User: The target is a helix-turn-helix domain-containing protein from Enterobacteriaceae: MQSPLRNVRKAHGFTLQHVAAGVQVNPATLSRIERLEQVPSIDLAERLANFFKGEISEMQILYRVEKRRWSIAMQ
The starting design is an antibody Fv: VH: EVKLEESGAELVRPGASVTLSCAASGYTFTKYYMHWVKQPPVGGLEWIGTLDPGNGKKAYNQNFKGRATLTADKSSSTAYMELRSLTSEDSAVYYCTRSLGTPDSPGSPSFLAYWGQGTSVTVSS VL: DIQMTQSPSSLSASLGGKVTITCQSSQDIGNSLGWYQHKPGKGPRLLIHYGSTLQPDIPSRFSGSGSGRDYSFSISNLEPEDTATYYCLQAFEPPITFGAGTKLELK

This is the structural model for those sequences.
């Protein structure tokens, strides 16, 4: 399942390295956040939202990972 | 005001079943996950399971799978937990608790923000 | 399952002082950590979520920090009502798991 963050990044044609540099985070960390394997800090989520000028919200970044895990677990 | 009102204390025998209730008010019952948490007399808290009252989907801690059943009654906004085949290890306080949010709302479906007062269950022979 | 190792198991502290409680997770949980206060006869109270974000109506003398696997919770300017058991909780993935708790007593 692709995250909204990855979709927005790819829509701009940005690399992981470009976005990671812009928000001052390790590219590997950004990759895990995009793959919904890691939840960013509130501060990092805010920096990501600002980087994309609000095209993706802080809340969409923070809650997507948790929501996906619950949707898989609930039967 | 969000309020979770749990049923009264239970004294039960080994091998029996118990059904605990959690009456919810102050919010739209079907929009939020309801969780159940065990507090034994000694030791820390243990998550039992989660129910989505809107669609009836559930997740259980493996330690309780097959012995616990979570249900809800939408008309009374009441969540239920049945715990079967009771042993002395099940003597504990049991909480119902609502998360900050759900898959479809702002807030975390996982951080347990609103708690009932707890129901004491004592299993004795 | 993600294990939460909380320490210390108990604390004794003076009014007006400061205490610090730690939790370590068995894997990186990306700040998906909450801190709870639990008093007898009541349900736990969520104080902090996402590692450092205070819930409404929680005094700023409560604080949280950390990242990755290592998290800290502090109470400054201790008051009598802070006598309680404190728990961490990981919200990263089911099953939700808790630290074993820290019992705080004020002398």
């Amino acid at each position: 399942m692709q995250s909204p963050l990855r979709n927005v990044r790819k829509a701009h044609g940005f690399t992981l390295q470009h976005v990671a540099a812009g928000v001052q985070v390790n590219p590997a960390t950004l990759s895990r956040i995009e793959r919904l394997e890691q939840v960013p800090s509130i501060d990092l989520a805010e920096r990501l939202a600002n980087f994309f000028k609000g095209e993706i919200s802080e809340m969409q970044i923070l809650y997507r990972v948790e929501k996906r895990r619950w949707s898989i677990a609930m039967q | 005001e969000v309020k979770l009102e749990e049923s009264g204390a239970e004294l039960v025998r080994p091998g029996a079943s118990v059904t605990l209730s959690c009456a919810a008010s102050g919010y739209t019952f079907t929009k939020y996950y309801m969780h159940w948490v065990k507090q034994p007399p000694v030791g820390g808290l243990e998550w039992i399971g989660t129910l989505d009252p809107g669609n009836g989907k559930k997740a259980y801690n493996q330690n309780f799978k097959g012995r616990a059943t979570l249900t809800a009654d939408k008309s009374s906004s009441t969540a239920y937990m049945e715990l079967r085949s009771l042993t002395s290890e099940d003597s504990a306080v049991y909480y119902c608790t609502r998360s900050l949010g759900t898959p479809d709302s702002p807030g975390s479906p996982s951080f347990l923000a609103y708690w009932g007062q707890g129901t004491s269950v004592t299993v004795s022979s | 399952d993600i294990q939460m190792t909380q320490s210390p198991s108990s604390l004794s502290a003076s009014l007006g002082g400061k205490v610090t409680i730690t939790c370590q997770s068995s894997q990186d949980i990306g700040n998906s950590l909450g801190w709870y206060q639990h008093k007898p006869g009541k349900g736990p109270r969520l104080l902090i979520h996402y590692g450092s974000t205070l819930q409404p109506d929680i005094p700023s003398r409560f604080s949280g920090s950390g990242s990755g696997r290592d998290y800290s919770f502090s109470i400054s300017n201790l008051e009598p009502e802070d006598t309680a058991t404190y728990y961490c909780l990981q919200a990263f993935e089911p099953p939700i798991t808790f630290g074993a708790g820290t019992k705080l007593e004020l002398k």
How does it sit on the target?

Advisor: It has no reliably predicted placement. All structures and binding effects here are computed, not measured. H: and L: mark the binder's heavy and light chains, target residues have no prefix, and numbering runs sequentially along each chain. Each round modifies the reference, the best design so far, and its substitutions are kept only if they improve on it.

User: Do H:Y33K, H:A59S and L:P94N undermine the starting design?

Advisor: Yes, predicted binding weakens. They add charge or polarity to CDR-H1, CDR-H2 and CDR-L3, but neither design settles on the target, so contacts cannot explain the loss.

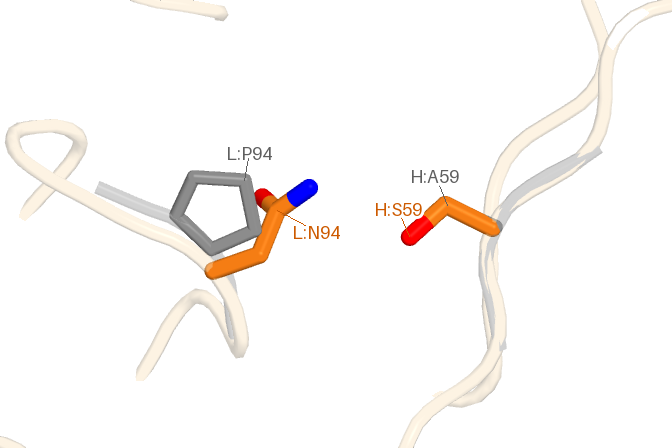
L:P94N and H:A59S, with old side chains gray, new ones orange and no target residue (otherwise blue) near enough to draw. These views use one predicted model apiece and draw its polar contacts as dashes; the description keeps to bonds found in a majority of the models.

User: Characterise the effect of H:Y33F, H:T50K and H:P103E.

Advisor: Unfavourable: predicted binding suffers. CDR-H1 loses a hydroxyl while CDR-H2 and CDR-H3 gain charges. The placement stays uncertain, leaving no contacts to compare.

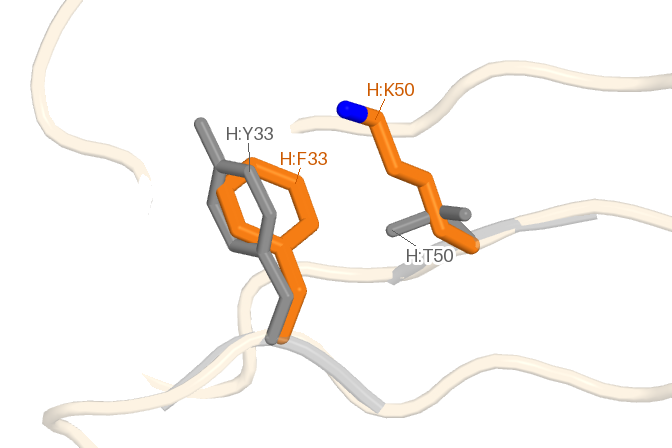
H:Y33F and H:T50K, with no target residue close enough to show.

User: If H:T50I, H:G107W and L:E93W go in, what happens to binding?

Advisor: It is predicted to decrease. Adding hydrophobic bulk to CDR-H2, CDR-H3 and CDR-L3 yields no dependable pose, so the cause is unclear. The starting design remains the reference.

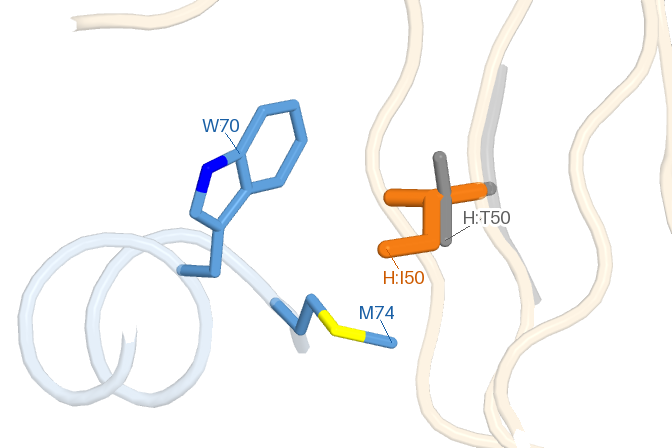
H:T50I with target W70 and M74.

User: Do H:G107L, H:F111I and L:Y50L undermine the reference?

Advisor: No, predicted binding improves greatly, and a defined pose emerges. In CDR-H3, H:L107 rests against M59 and hydrogen-bonds to K67 through backbone, while H:I111 meets Y63. In CDR-L2, L:L50 nestles against M59, L62 and Y63, with a backbone hydrogen bond to Y63.

Branched aliphatic side chains probably fit this hydrophobic helical patch better than the earlier glycine and aromatic rings, though their individual shares are unknown. All three enter the reference.

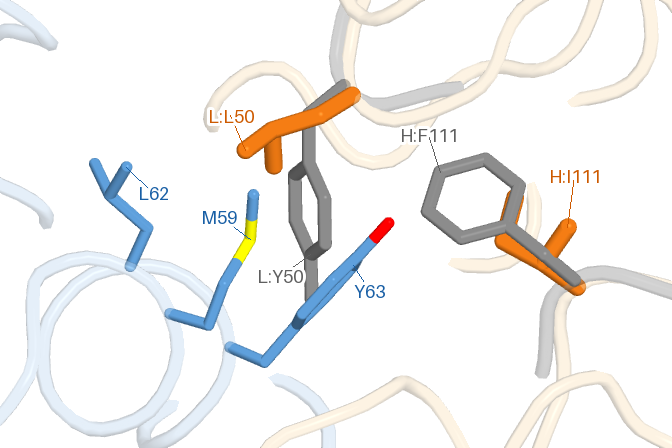
L:Y50L and H:F111I with target M59, L62 and Y63.

User: Characterise the effect of H:Y33F, H:P109T and L:S32N.

Advisor: Favourable: predicted binding improves. H:F33 keeps the tyrosine's contact with M74 but loses W70. In CDR-H3, H:T109 only grazes E66 and K67, whereas proline pressed against K67. In CDR-L1, L:N32 leans on E66 instead of hydrogen-bonding to it.

Elsewhere, H:T102 gains a backbone hydrogen bond to K67 and H:P106 reaches M59, although L:L50 loses its bond to Y63. Removing the proline may let CDR-H3 settle better, but no substitution is isolated. All three carry forward.

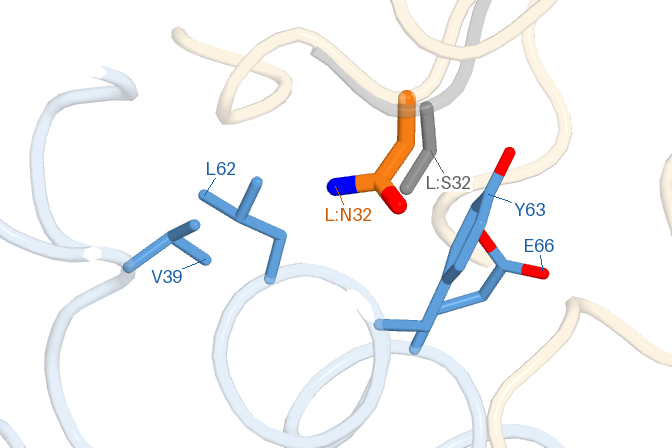
L:S32N with target V39, L62, Y63 and E66.

User: What happens to binding with H:A59G, L:G30A and L:F92Y?

Advisor: Predicted binding drops sharply, and the pose becomes uncertain. In the reference, H:A59 touches M74, L:G30 in CDR-L1 skims V39, and L:F92 in CDR-L3 lies among V39, V65, E66 and R69. Glycine gives up a packing methyl, and tyrosine's hydroxyl may suit the valines poorly.

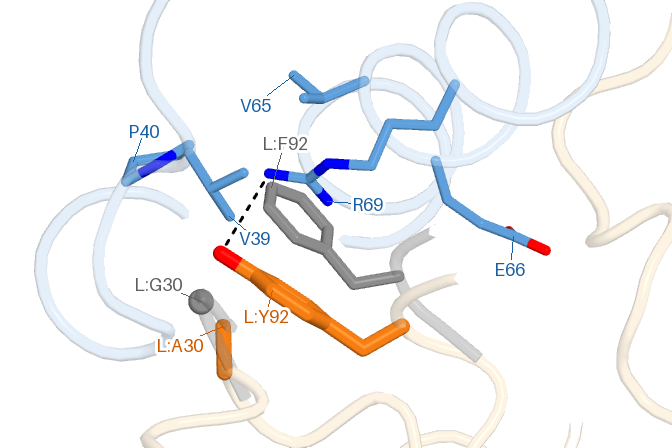
L:F92Y and L:G30A with target V39, V65, E66 and R69.

User: Do H:I111Y, L:L50Y and L:F92Y undermine what the reference does well?

Advisor: Yes, severely, in the prediction. No reliable pose survives. Tyrosines replace the aliphatic pair around Y63 and the phenylalanine beside V65. The starting design also has aromatic rings at H:111 and L:50, suggesting that they fit poorly there.

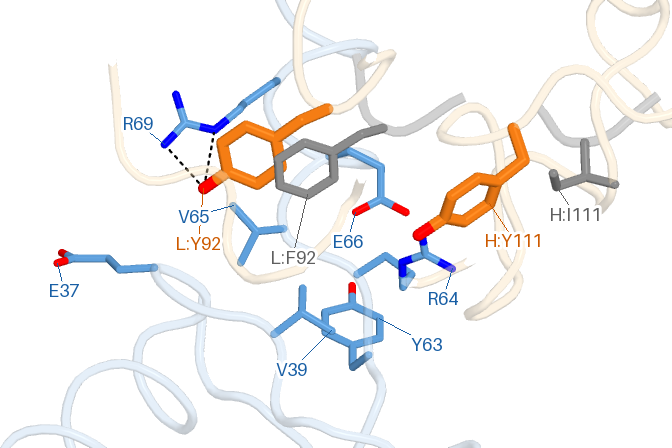
L:F92Y and H:I111Y with target V39, Y63, V65, E66 and R69.

User: Characterise the effect of H:K57R, H:S110T and L:L50Q.

Advisor: Strongly unfavourable: predicted binding suffers and the placement is lost. In the reference, H:K57 in CDR-H2 lies along M74 and Q75, and H:S110 in CDR-H3 hydrogen-bonds to E66 and W70. Threonine's methyl could crowd that site, while glutamine puts a polar amide where L:L50 covers hydrophobic surface.

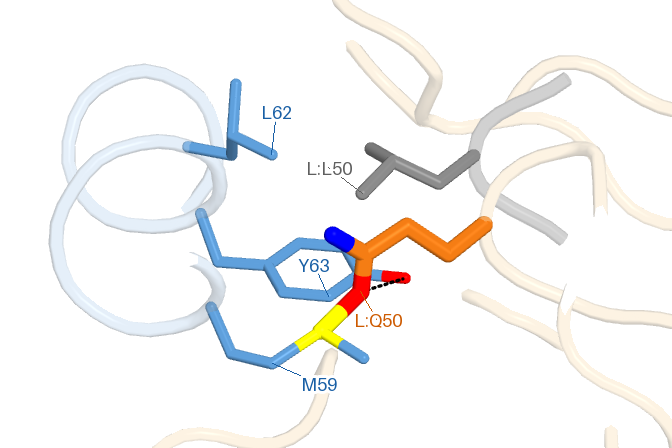
L:L50Q with target M59, L62 and Y63.

User: Suppose H:D52F, L:N31A and L:T53Y are introduced. What happens to binding?

Advisor: It is predicted to fall steeply. H:F52 in CDR-H2 only brushes M74, as aspartate does, and L:A31 in CDR-L1 retains the contact with I42. L:Y53 in CDR-L2 trades a faint contact with M59 for one with E58, so the new rings add little.

H:F33 gains W70 and H:S110 rests against E66, but H:S108 and H:S110 lose their hydrogen bonds to E66, and H:L107 leaves M59. These indirect losses may explain the decline.

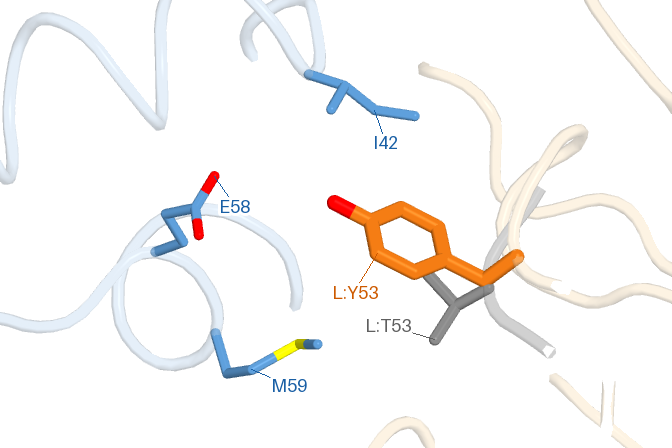
L:T53Y with target I42, E58 and M59.

User: Do H:A59L, L:F92Y and L:P94G undermine the reference?

Advisor: Yes, predicted binding is far weaker, with no trustworthy pose. Leucine may crowd M74 where alanine fits, and glycine removes the proline ring that sits against W70 and A73. The extra hydroxyl at L:92 is another suspect.

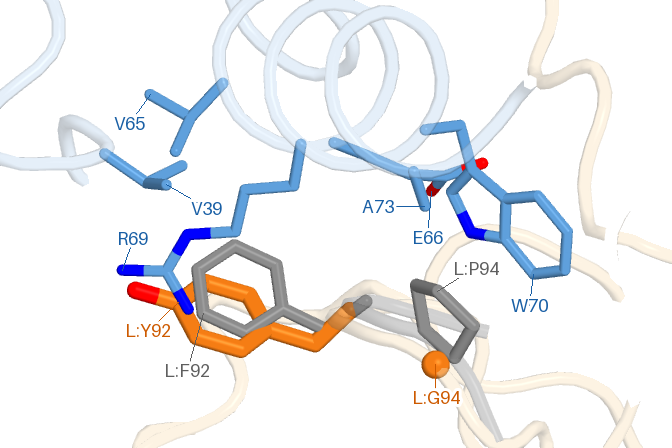
L:F92Y and L:P94G with target V39, V65, E66, R69, W70 and A73.

User: Characterise the effect of H:T109F, L:N32V and L:F92Y.

Advisor: Very unfavourable: predicted binding suffers, and the pose shifts. H:F109 spreads across R64, E66, K67 and W70, well beyond threonine's light touch, and L:V32 stays against E66. L:Y92 keeps V65 and hydrogen-bonds to R69, but loses V39 and E66.

H:T102 and H:S105 lose their backbone bonds to K67, with H:S105 switching to R64, and H:P106 leaves M59. The new contacts apparently fail to repay that disruption of CDR-H3.

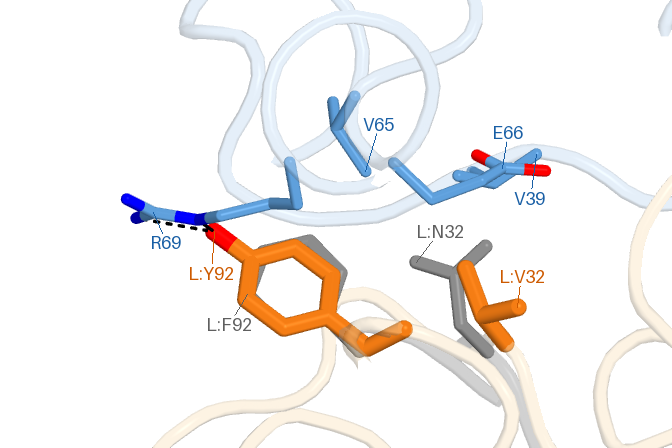
L:F92Y and L:N32V with target V39, V65, E66 and R69.

User: With H:S110G, L:E93Y and L:P94V, what happens to binding?

Advisor: Predicted binding decreases greatly. Without serine's side chain, H:G110 loses W70 and holds E66 only through a backbone bond. L:Y93 still touches R69 but cannot form glutamate's salt bridge, while L:V94 preserves the contacts with W70 and A73.

New backbone bonds to E66 and R69 appear elsewhere, but contacts with I42, M59 and Q60 are lost. The missing hydroxyl and charge are plausible causes.

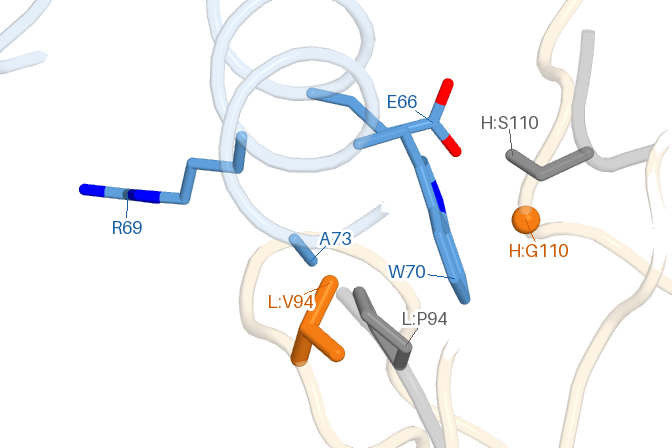
L:P94V and H:S110G with target E66, R69, W70 and A73.

User: Do H:P103Q, H:T109R and L:N31I undermine the reference?

Advisor: Yes, predicted binding deteriorates badly, leaving no clear placement. In the reference, H:P103 and H:T109 sit at the edge of K67, and L:N31 touches I42. Losing proline could loosen CDR-H3, and arginine, like phenylalanine, may be too bulky at H:109.

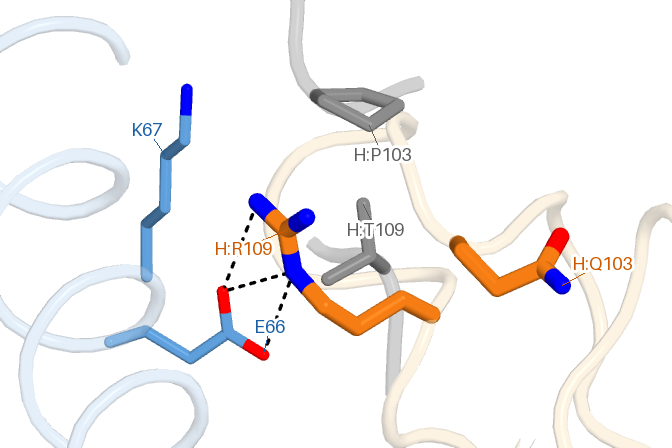
H:T109R and H:P103Q with target E66 and K67.

User: Characterise the effect of L:G30N, L:H49A and L:P94I.

Advisor: Markedly unfavourable: predicted binding suffers. The framework residue L:H49 lies against M59 and Y63 and hydrogen-bonds to Y63, whereas alanine makes no lasting contact. L:N30 loses glycine's faint touch on V39, and L:I94 keeps W70 but exchanges A73 for R69.

Despite gains elsewhere, H:L107 also leaves M59 and H:S110 no longer rests against W70. Uncovering the M59 and Y63 patch probably contributes.

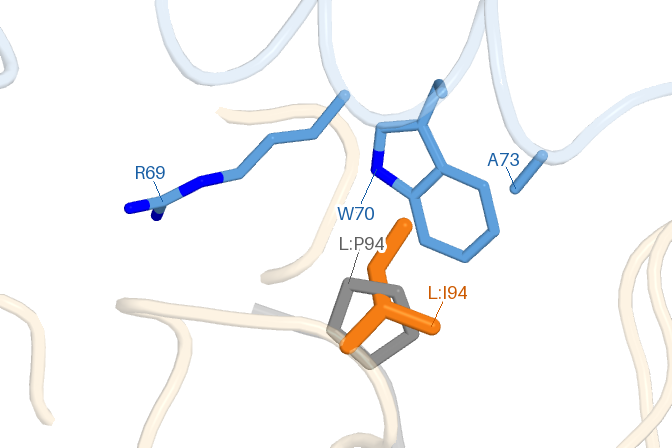
L:P94I with target R69, W70 and A73.

User: What happens to binding if H:D52N, H:S110N and L:S52I go in?

Advisor: It is predicted to decrease sharply, and the pose becomes unreliable. H:D52 and, in CDR-L2, L:S52 have only marginal contacts, with M74 and I42 respectively. H:S110 is more closely engaged, and asparagine may be unable to match its compact bridge between E66 and W70.

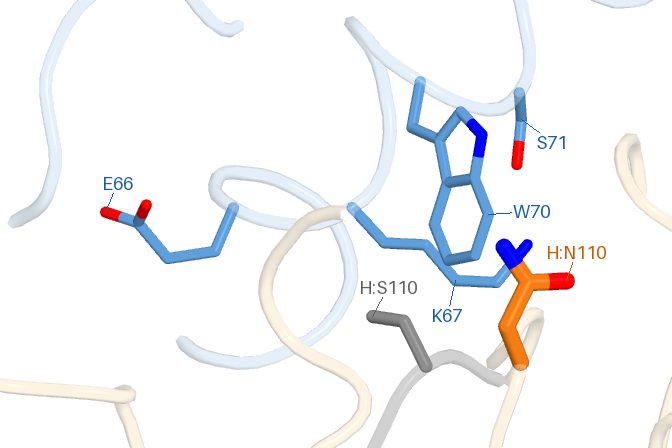
H:S110N with target E66, K67, W70 and S71.

User: Which design comes out best?

Advisor: The reference from round five, carrying H:Y33F, H:G107L, H:P109T, H:F111I, L:S32N and L:Y50L. Its predicted binding far exceeds the starting design's, though confidence in the interface is only moderate.

Its sequence is: VH: EVKLEESGAELVRPGASVTLSCAASGYTFTKYFMHWVKQPPVGGLEWIGTLDPGNGKKAYNQNFKGRATLTADKSSSTAYMELRSLTSEDSAVYYCTRSLGTPDSPLSTSILAYWGQGTSVTVSS VL: DIQMTQSPSSLSASLGGKVTITCQSSQDIGNNLGWYQHKPGKGPRLLIHLGSTLQPDIPSRFSGSGSGRDYSFSISNLEPEDTATYYCLQAFEPPITFGAGTKLELK

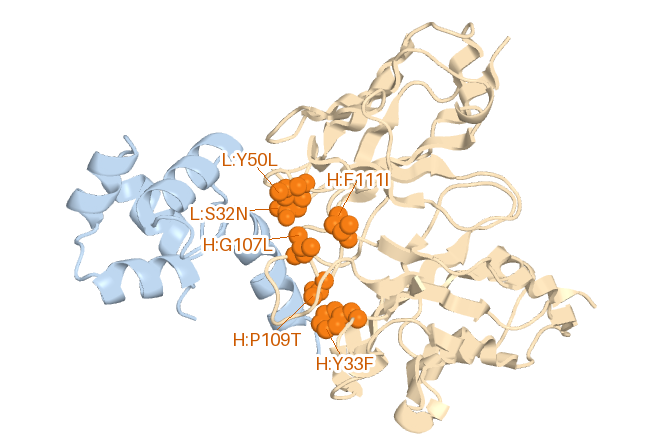
The final complex, with the target pale blue, the binder pale orange and side chains that differ from the start as orange spheres.

User: What does this target want from a binder?

Advisor: The predictions favour aliphatic side chains at H:107, H:111 and L:50 over the helical patch of M59, L62 and Y63, supported by histidine at L:49. They favour small hydrogen-bond donors at H:108 and H:110 for E66, and a CDR-H3 arranged to form backbone bonds with K67.

In CDR-L3, they favour phenylalanine at L:92 beside V39 and V65, glutamate at L:93 opposite R69, and proline at L:94 against W70 and A73. H:H35, H:W47, H:T50 and L:I96 also surround W70, while H:F33, H:K57 and a small H:A59 cover M74.

Because the substitutions come in groups, each preference is an inference. On that basis, avoid aromatic rings at H:111 and L:50, glutamine at L:50, tyrosine at L:92, bulk at H:109, and replacing the serine at H:110.